Learning what makes a better minibinder for phosphopantetheine adenylyltransferase

The target is phosphopantetheine adenylyltransferase from Alphaproteobacteria, and the binder is a 65-residue minibinder.

Target sequence: MKIGLYPGTFDPITYGHMDIISRAVKLVDKLVIGVAVNESKGPLFSVEERVEMVLQETAEFAKDAVIEAKPFNNLLIHFADQCNAHAIVRGLRAVSDFEYEFQMVAMNQKMDSSIETVFLMADPEHQAVSSRLVKEIARLDGDIDLFVPDGVSQRLYAKYGKTK

Starting binder sequence: MKRFRVKFEGEGVRVSLYVNEDRLKEVLRRFPDAVEVKREKDYRIFRFVYEGLPIVMAVYLLPPR

Folding the sequences together gives this model.
Amino acid sequence: MKIGLYPGTFDPITYGHMDIISRAVKLVDKLVIGVAVNESKGPLFSVEERVEMVLQETAEFAKDAVIEAKPFNNLLIHFADQCNAHAIVRGLRAVSDFEYEFQMVAMNQKMDSSIETVFLMADPEHQAVSSRLVKEIARLDGDIDLFVPDGVSQRLYAKYGKTK
Amino acid sequence: MKRFRVKFEGEGVRVSLYVNEDRLKEVLRRFPDAVEVKREKDYRIFRFVYEGLPIVMAVYLLPPR
Repeated sequence: MKIGLYPGTFDPITYGHMDIISRAVKLVDKLVIGVAVNESKGPLFSVEERVEMVLQETAEFAKDAVIEAKPFNNLLIHFADQCNAHAIVRGLRAVSDFEYEFQMVAMNQKMDSSIETVFLMADPEHQAVSSRLVKEIARLDGDIDLFVPDGVSQRLYAKYGKTK
Repeated sequence: MKRFRVKFEGEGVRVSLYVNEDRLKEVLRRFPDAVEVKREKDYRIFRFVYEGLPIVMAVYLLPPR
């Protein structure tokens, strides 16, 4: 059984994340979506809300692999071991992201030489916008429908006391 | 699909990249010292050095959208 781990904060999940997930489910039998707790970063959504959104928005991809969403608050390589994952999936938005990622791969391979890191490059149309930017646009009454699914959009505006 | 591991001697940070042809051209343009050291039916292997890190990159081509 091939198990892959796709880690992130998902605060919230975006079409960019969903693009990577839609590709990752074709490479593994099971994809664990690791939701980083990241309490010190002050995420807008609770980890429970983020896990819920991830499962709701990725249900359509479950035809290709088993999908789980699990919170984690420990070192990524240790969480991968707990999940029996032998592949860490990373999404790349731009070639410049690659350079940061090489240093992280080197570190992870020193800690566990059996771990595989798999990079998936997103479609260009999803590459420019992070969850942080999406939140900022929503806070300022901008339209975010291009970047997140309707269910996520509604939850995001609700966090700022807004309706769409 | 079997796990891929590079089978040649030497140090290197090993990565796998799933990418379409146009994006691969963009990646190789960014790393012009990359040398294709192996080509198989399903993947190609490139070597290069990035800021002192010897990189071994296995590339799997995705079909067009």

Every structure and binding effect described here comes from computation; none of these proteins was made or measured.

What happens when the starting design takes two substitutions, K to Q at position 2 and L to P at position 61? K2 sits in a loop near the binder's start, only grazing the target's own K2. L61, in strand 5, has no lasting contact with the target.

Result: The pair is expected to help, and both substitutions are carried forward into the new incumbent. Neither Q2 nor P61 holds a lasting target contact, but the modelled binder shifts its position. Its R5 now forms a salt bridge with the target's E116, and its F8 packs against F98 and F102. Removing a lysine that sat near another lysine may ease some repulsion, though the two substitutions are not separated.

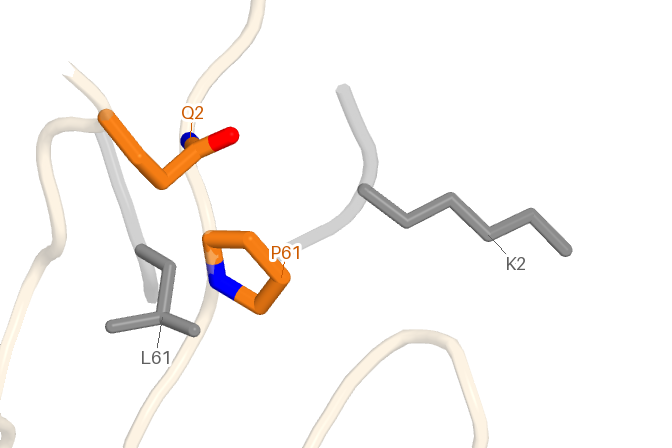
K2Q and L61P, with old side chains in gray and new ones in orange; target residues would be blue, but none is close enough to be drawn. In every panel, a dashed line is a polar contact in that particular model; the text goes by what most predictions agree on, which may be fewer bonds.

Can the incumbent take G to V at position 12 together with L to T at position 53? G12 is in a loop with light contact to the target's Q109 and M111. L53, in strand 5, lightly meets Q109.

Result: This mutant is expected to hurt binding badly, so the incumbent stays. The prediction gives no reliable placement for it, so there are no new contacts to read. Valine is bulkier than glycine and threonine more polar than leucine, but the pair doesn't show which change matters.

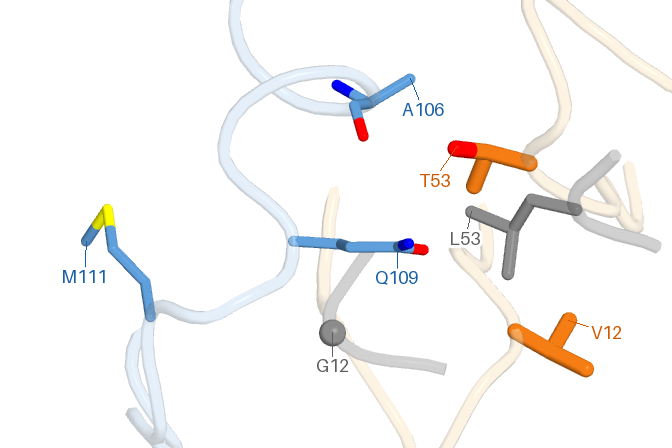
G12V and L53T near the target's A106, Q109 and M111.

What does one extra methyl group do, in S to T at position 16? S16 lies in strand 2, where it hydrogen-bonds to the target's E116 and pairs backbone to backbone with T117 and F119.

Result: A large loss is expected, and the substitution is dropped. T16 keeps all of those hydrogen bonds. The changes are elsewhere: binder R5 loses its salt bridge with E116, and R30 no longer touches V95. Threonine's added bulk may disturb the neighbouring contacts, even though its own survive.

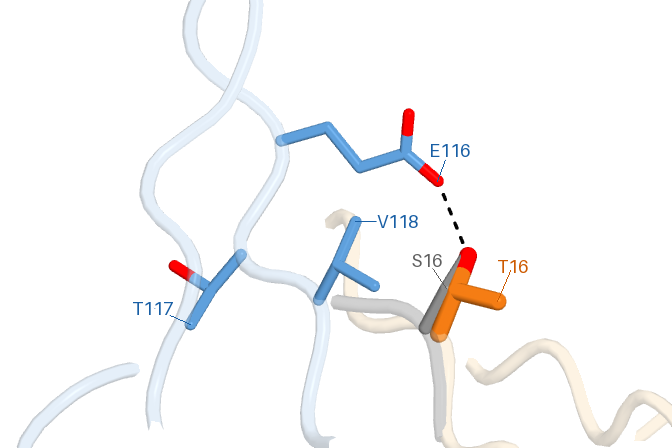
S16T beside the target's E116, T117 and V118.

How does the incumbent respond to R to H at position 5 and F to Y at position 8? Both residues are in strand 1. R5 makes the salt bridge with the target's E116, and F8 packs on F98 and F102.

Result: The mutant is expected to hurt, and by a wide margin. H5 still hydrogen-bonds to E116 and touches V118, but the binder shifts and Y8 lands against V105 and Q109 instead of the two phenylalanines. R14 also loses its hydrogen bonds to S114 and T117. Tyrosine's added hydroxyl may suit the old greasy site poorly, but the effects of positions 5 and 8 remain tangled.

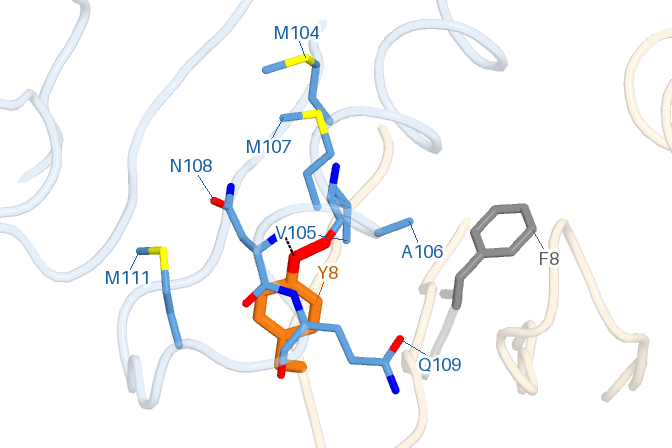
F8Y near the target's V105, A106 and Q109.

Could a small polar residue replace an aromatic one, with F to S at position 31, while L to F at position 53 adds an aromatic nearby? F31 is in a loop and packs on the target's F98 and F102; L53 only brushes Q109.

Result: Binding is expected to be worse, though the drop is not among the largest. S31 has no lasting target contact, and F53 merely grazes K110. V15 gains F102, while I55 loses it. Serine is too small and polar to replace phenylalanine's packing, which probably contributes, but the paired change at 53 leaves this unproven.

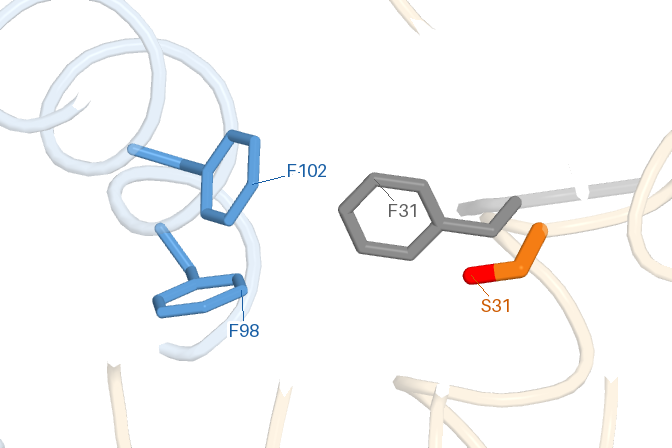
F31S facing the target's F98 and F102.

What if K to H at position 7 is joined by Y to V at position 18? K7, in strand 1, has slight contact with the target's E116. Y18, in strand 2, packs on L27, V118 and L120 and shares backbone hydrogen bonds with F119.

Result: Far weaker binding is expected, and the incumbent is kept. The modelled pose is too uncertain to supply contacts. Valine is nonpolar like much of this site but much smaller than tyrosine, so lost packing is a plausible cause; the histidine may also contribute.

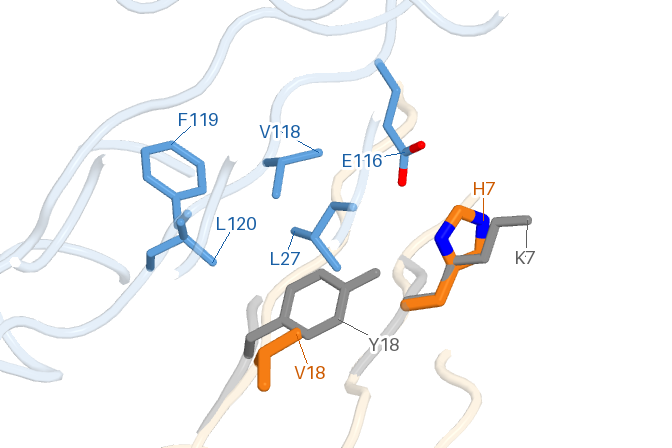
Y18V and K7H near the target's L27, E116, V118 and L120.

How would a negative charge fare in S to D at position 16, combined with F to N at position 31? S16 hydrogen-bonds to the target's E116 and pairs with T117 and F119, while F31 packs on F98 and F102.

Result: This is expected to hurt severely. No dependable pose emerges. Aspartate would bring a negative charge towards the negative E116, a likely source of repulsion, but the loss of an aromatic at 31 happens at the same time.

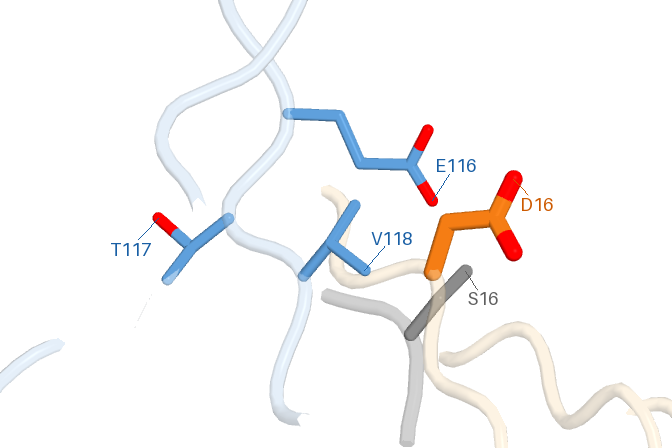
S16D beside the target's E116, T117 and V118.

Does strand 1 tolerate two smaller or more polar residues, R to S at position 5 and F to Q at position 8? R5 has its salt bridge to the target's E116, and F8 its packing on F98 and F102.

Result: The prediction is a heavy loss, and neither substitution is kept. With no trustworthy complex, the contacts cannot explain it directly. Serine cannot supply arginine's positive charge, and that may be part of the answer.

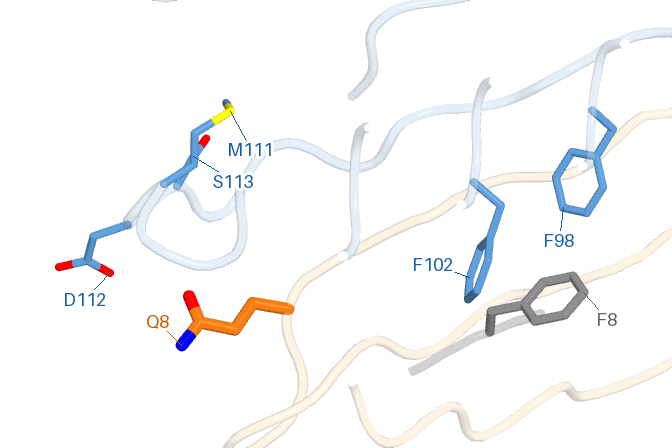
F8Q near the target's F98, F102 and M111.

Can a charge at position 31 make up for lost bulk at position 17, with L to A at 17 and F to R at 31? L17, in strand 2, packs on the target's F98, F119 and M121. F31 packs on F98 and F102.

Result: It is not expected to; the mutant is predicted to bind far worse. R31 does gain a salt bridge with E99, but A17 touches only F98, and R30 loses V95 and S96. Alanine's small side chain probably leaves the greasy site underfilled, and the new salt bridge does not rescue the pair.

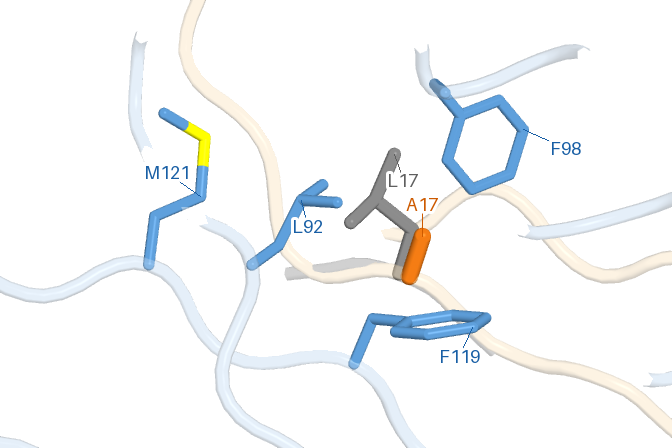
L17A beside the target's F98, F119 and M121.

What follows from reversing a charge, E to K at position 11? E11 sits in a loop and has only light contact with the target's Q109.

Result: Essentially no change is expected, so the incumbent remains as it was. K11 touches Q109 just as lightly. Glutamine is uncharged, which may be why the sign of the charge matters little here.

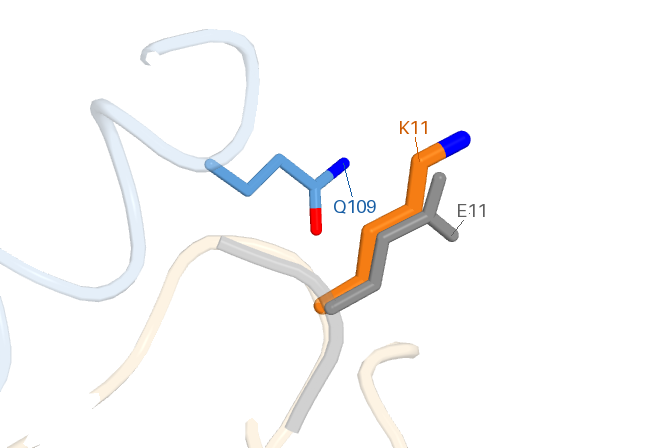
E11K near the target's Q109.

Is one nonpolar side chain as good as another when F becomes L at position 8, with Y to A at position 50? F8 packs on the target's F98 and F102. Y50, in strand 4, packs on F102, Q103 and A106.

Result: The pair is expected to hurt greatly. The model offers no settled interface to inspect. Both substitutions remove an aromatic ring near F102, so reduced packing is a reasonable guess, without saying which ring matters more.

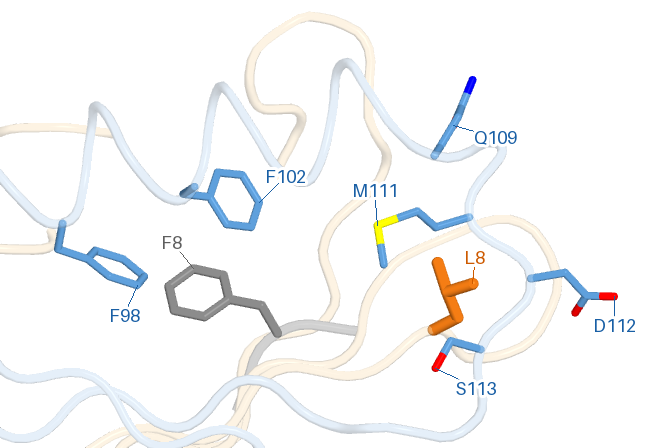
F8L near the target's F98, F102 and M111.

What does a long, charged side chain do in L to R at position 17, made along with I to M at position 55? L17 packs on the target's F98, F119 and M121, and I55, in strand 5, packs on F102.

Result: A large drop in binding is expected, and the incumbent holds. The pose is unreliable, so no replacement contacts can be claimed. Putting a positive charge among nonpolar residues is likely costly, though the change at 55 is not tested separately.

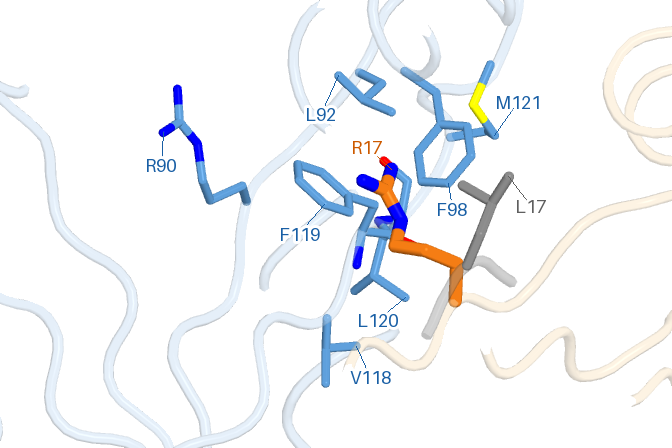
L17R near the target's F98, F119 and M121.

How much does the side chain at position 14 matter, if R becomes G there and L becomes V at position 53? R14, in strand 2, uses its side chain to hydrogen-bond to the backbone of the target's S114, packs on E116, and pairs backbone to backbone with T117. L53 lightly touches Q109.

Result: The mutant is expected to fare far worse. G14 keeps only the backbone pairing with T117, and V53 has no lasting contact. V15 gains F102 as I55 loses it. Glycine has no side chain to replace arginine's contacts, a likely contributor within this pair.

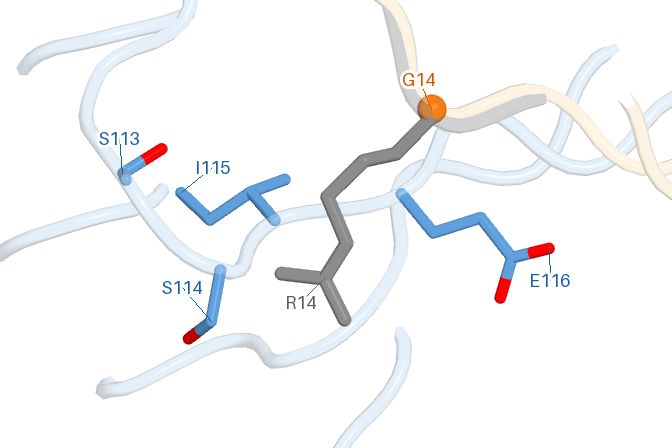
R14G beside the target's S114, I115 and E116.

Can a shorter, uncharged residue do the work at position 5, as R becomes T? R5 is the strand 1 residue that forms the salt bridge with the target's E116.

Result: This single substitution is expected to hurt badly. T5 still hydrogen-bonds to E116 and packs on E116 and V118, but the binder shifts. F8 leaves F98 and F102, while M1 moves onto the target's R23, K26 and L27. The missing positive charge is the likeliest reason, since a hydrogen bond to E116 remains.

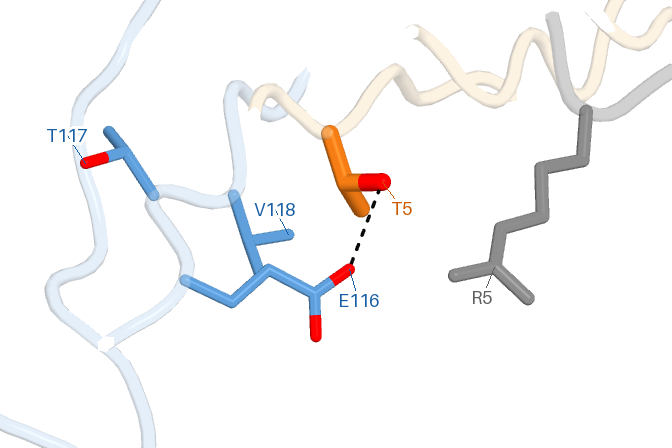
R5T near the target's E116, T117 and V118.

What happens if L becomes K at position 17 and E becomes Q at position 26? L17 packs on the target's F98, F119 and M121. E26, in helix 1, packs on V95.

Result: Much poorer binding is expected, and both substitutions are discarded. The prediction does not settle on a pose. Lysine's charge is a poor match for nonpolar neighbours, but E26Q may share the blame.

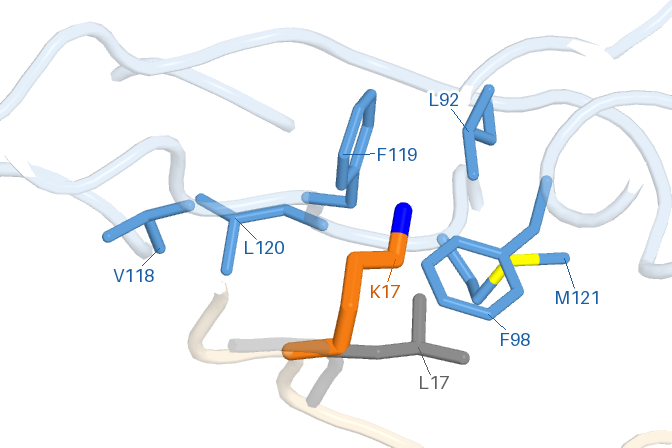
L17K near the target's F98, F119 and M121.

Does position 18 need its ring, or will Y to S do? Y18 packs on the target's L27, V118 and L120 and pairs with F119 through the backbone.

Result: Serine is expected to hurt severely. There is no confident complex to examine, but this substitution is made alone, so the predicted loss belongs to position 18. Serine lacks tyrosine's large aromatic surface, which probably matters here.

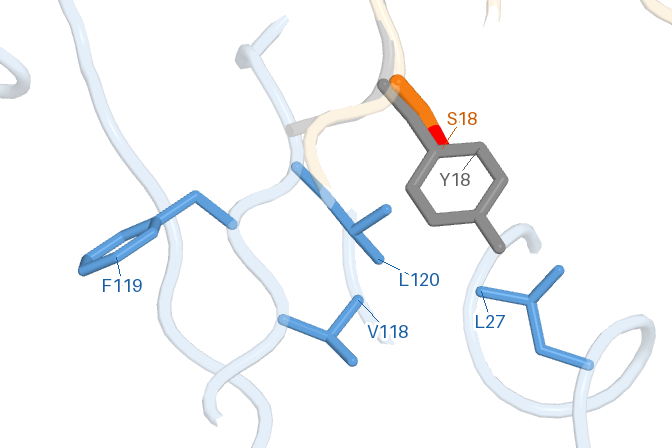
Y18S near the target's L27, V118 and L120.

Would a flexible nonpolar residue serve as well, with L to M at position 17? L17 packs on the target's F98, F119 and M121.

Result: It is expected to hurt, though less than the harshest losses. M17 keeps F98 and F119 but loses M121; nearby, R30 leaves V95 and F31 leaves F102. Methionine's different shape may fit this site less well than leucine's.

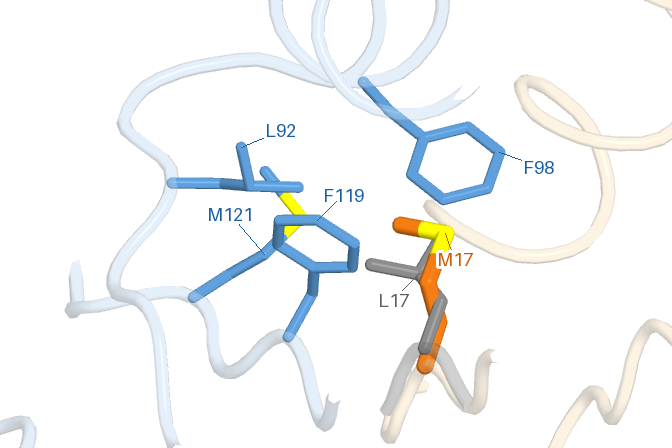
L17M beside the target's F98, F119 and M121.

What if a long positive side chain is exchanged for a short neutral one, R to N at position 23? R23 of the binder, in helix 1, packs on the target's V95 and M121.

Result: This is expected to help, and N23 joins the incumbent. It still packs on V95 but gives up M121. Arginine's charge may be poorly placed against these nonpolar residues, so losing a contact need not mean losing affinity in the prediction.

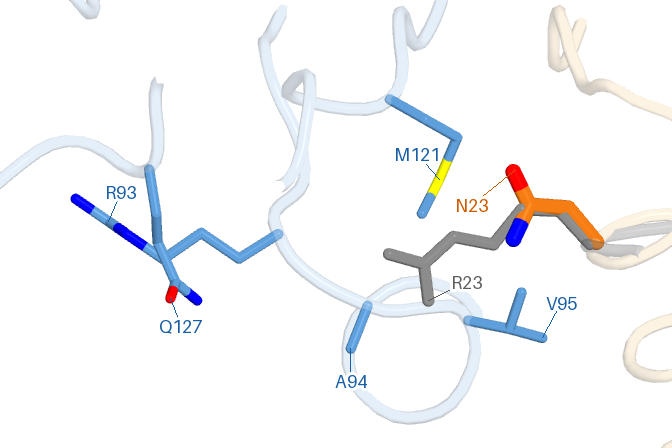
R23N near the target's V95, M121 and Q127.

What do R to Q at position 3 and V to L at position 13 do together? R3, in strand 1, has no lasting target contact. V13, in strand 2, packs on the target's F102, V105 and A106.

Result: The pair is expected to help, and both are carried forward. Q3 still makes no steady contact, and L13 packs on the same three residues as before. Leucine's larger nonpolar side chain may fill that site better, but the listed contacts do not show it, and R3Q may contribute.

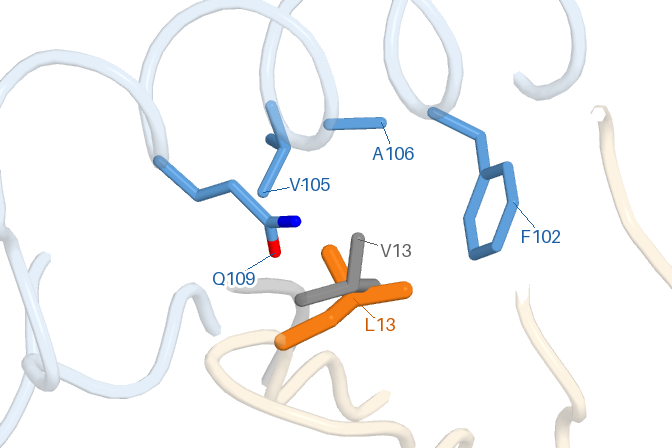
V13L near the target's F102, V105 and A106.

The overall best design carries K2Q, R3Q, V13L, R23N and L61P, and is predicted to bind far better than the start.

Final binder sequence: MQQFRVKFEGEGLRVSLYVNEDNLKEVLRRFPDAVEVKREKDYRIFRFVYEGLPIVMAVYPLPPR

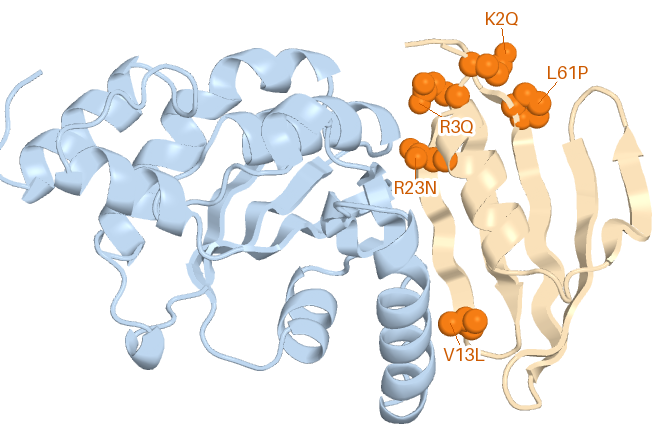
The whole final complex, with the target in pale blue, the binder in pale orange and the side chains changed from the start as orange spheres.

What does this target want from a binder? The predictions favor a strand 2 that pairs with the target's T117 and F119 while its side chains fit closely. Position 17 calls for leucine against F98, F119 and M121: even methionine alone is predicted to be worse, and the pairs carrying alanine, arginine or lysine there fare worse still. Position 18 favors tyrosine against L27, V118 and L120, since serine alone is predicted to cost a great deal. Position 16 favors small, neutral serine, as threonine alone does badly. At position 13 a nonpolar residue suits F102, V105 and A106, with leucine doing well in a pair.

In strand 1, position 5 favors arginine opposite the negative E116; threonine alone is predicted to be a poor substitute, even with a hydrogen bond in place. Aromatics at 8, 31 and 50 appear useful around F98 and F102, and arginine at 14 appears useful near S114 and E116, but these positions change only in pairs, so their separate worth is uncertain.

At the helix, a short neutral residue at 23 is favored over arginine beside V95 and M121. The loop residue at 11 seems free to vary in charge. Above all, the predictions advise against putting charge or small polar groups where nonpolar packing is needed, and against judging a substitution only by the contacts it gains: the salt bridge from R31 to E99 comes with a large predicted loss.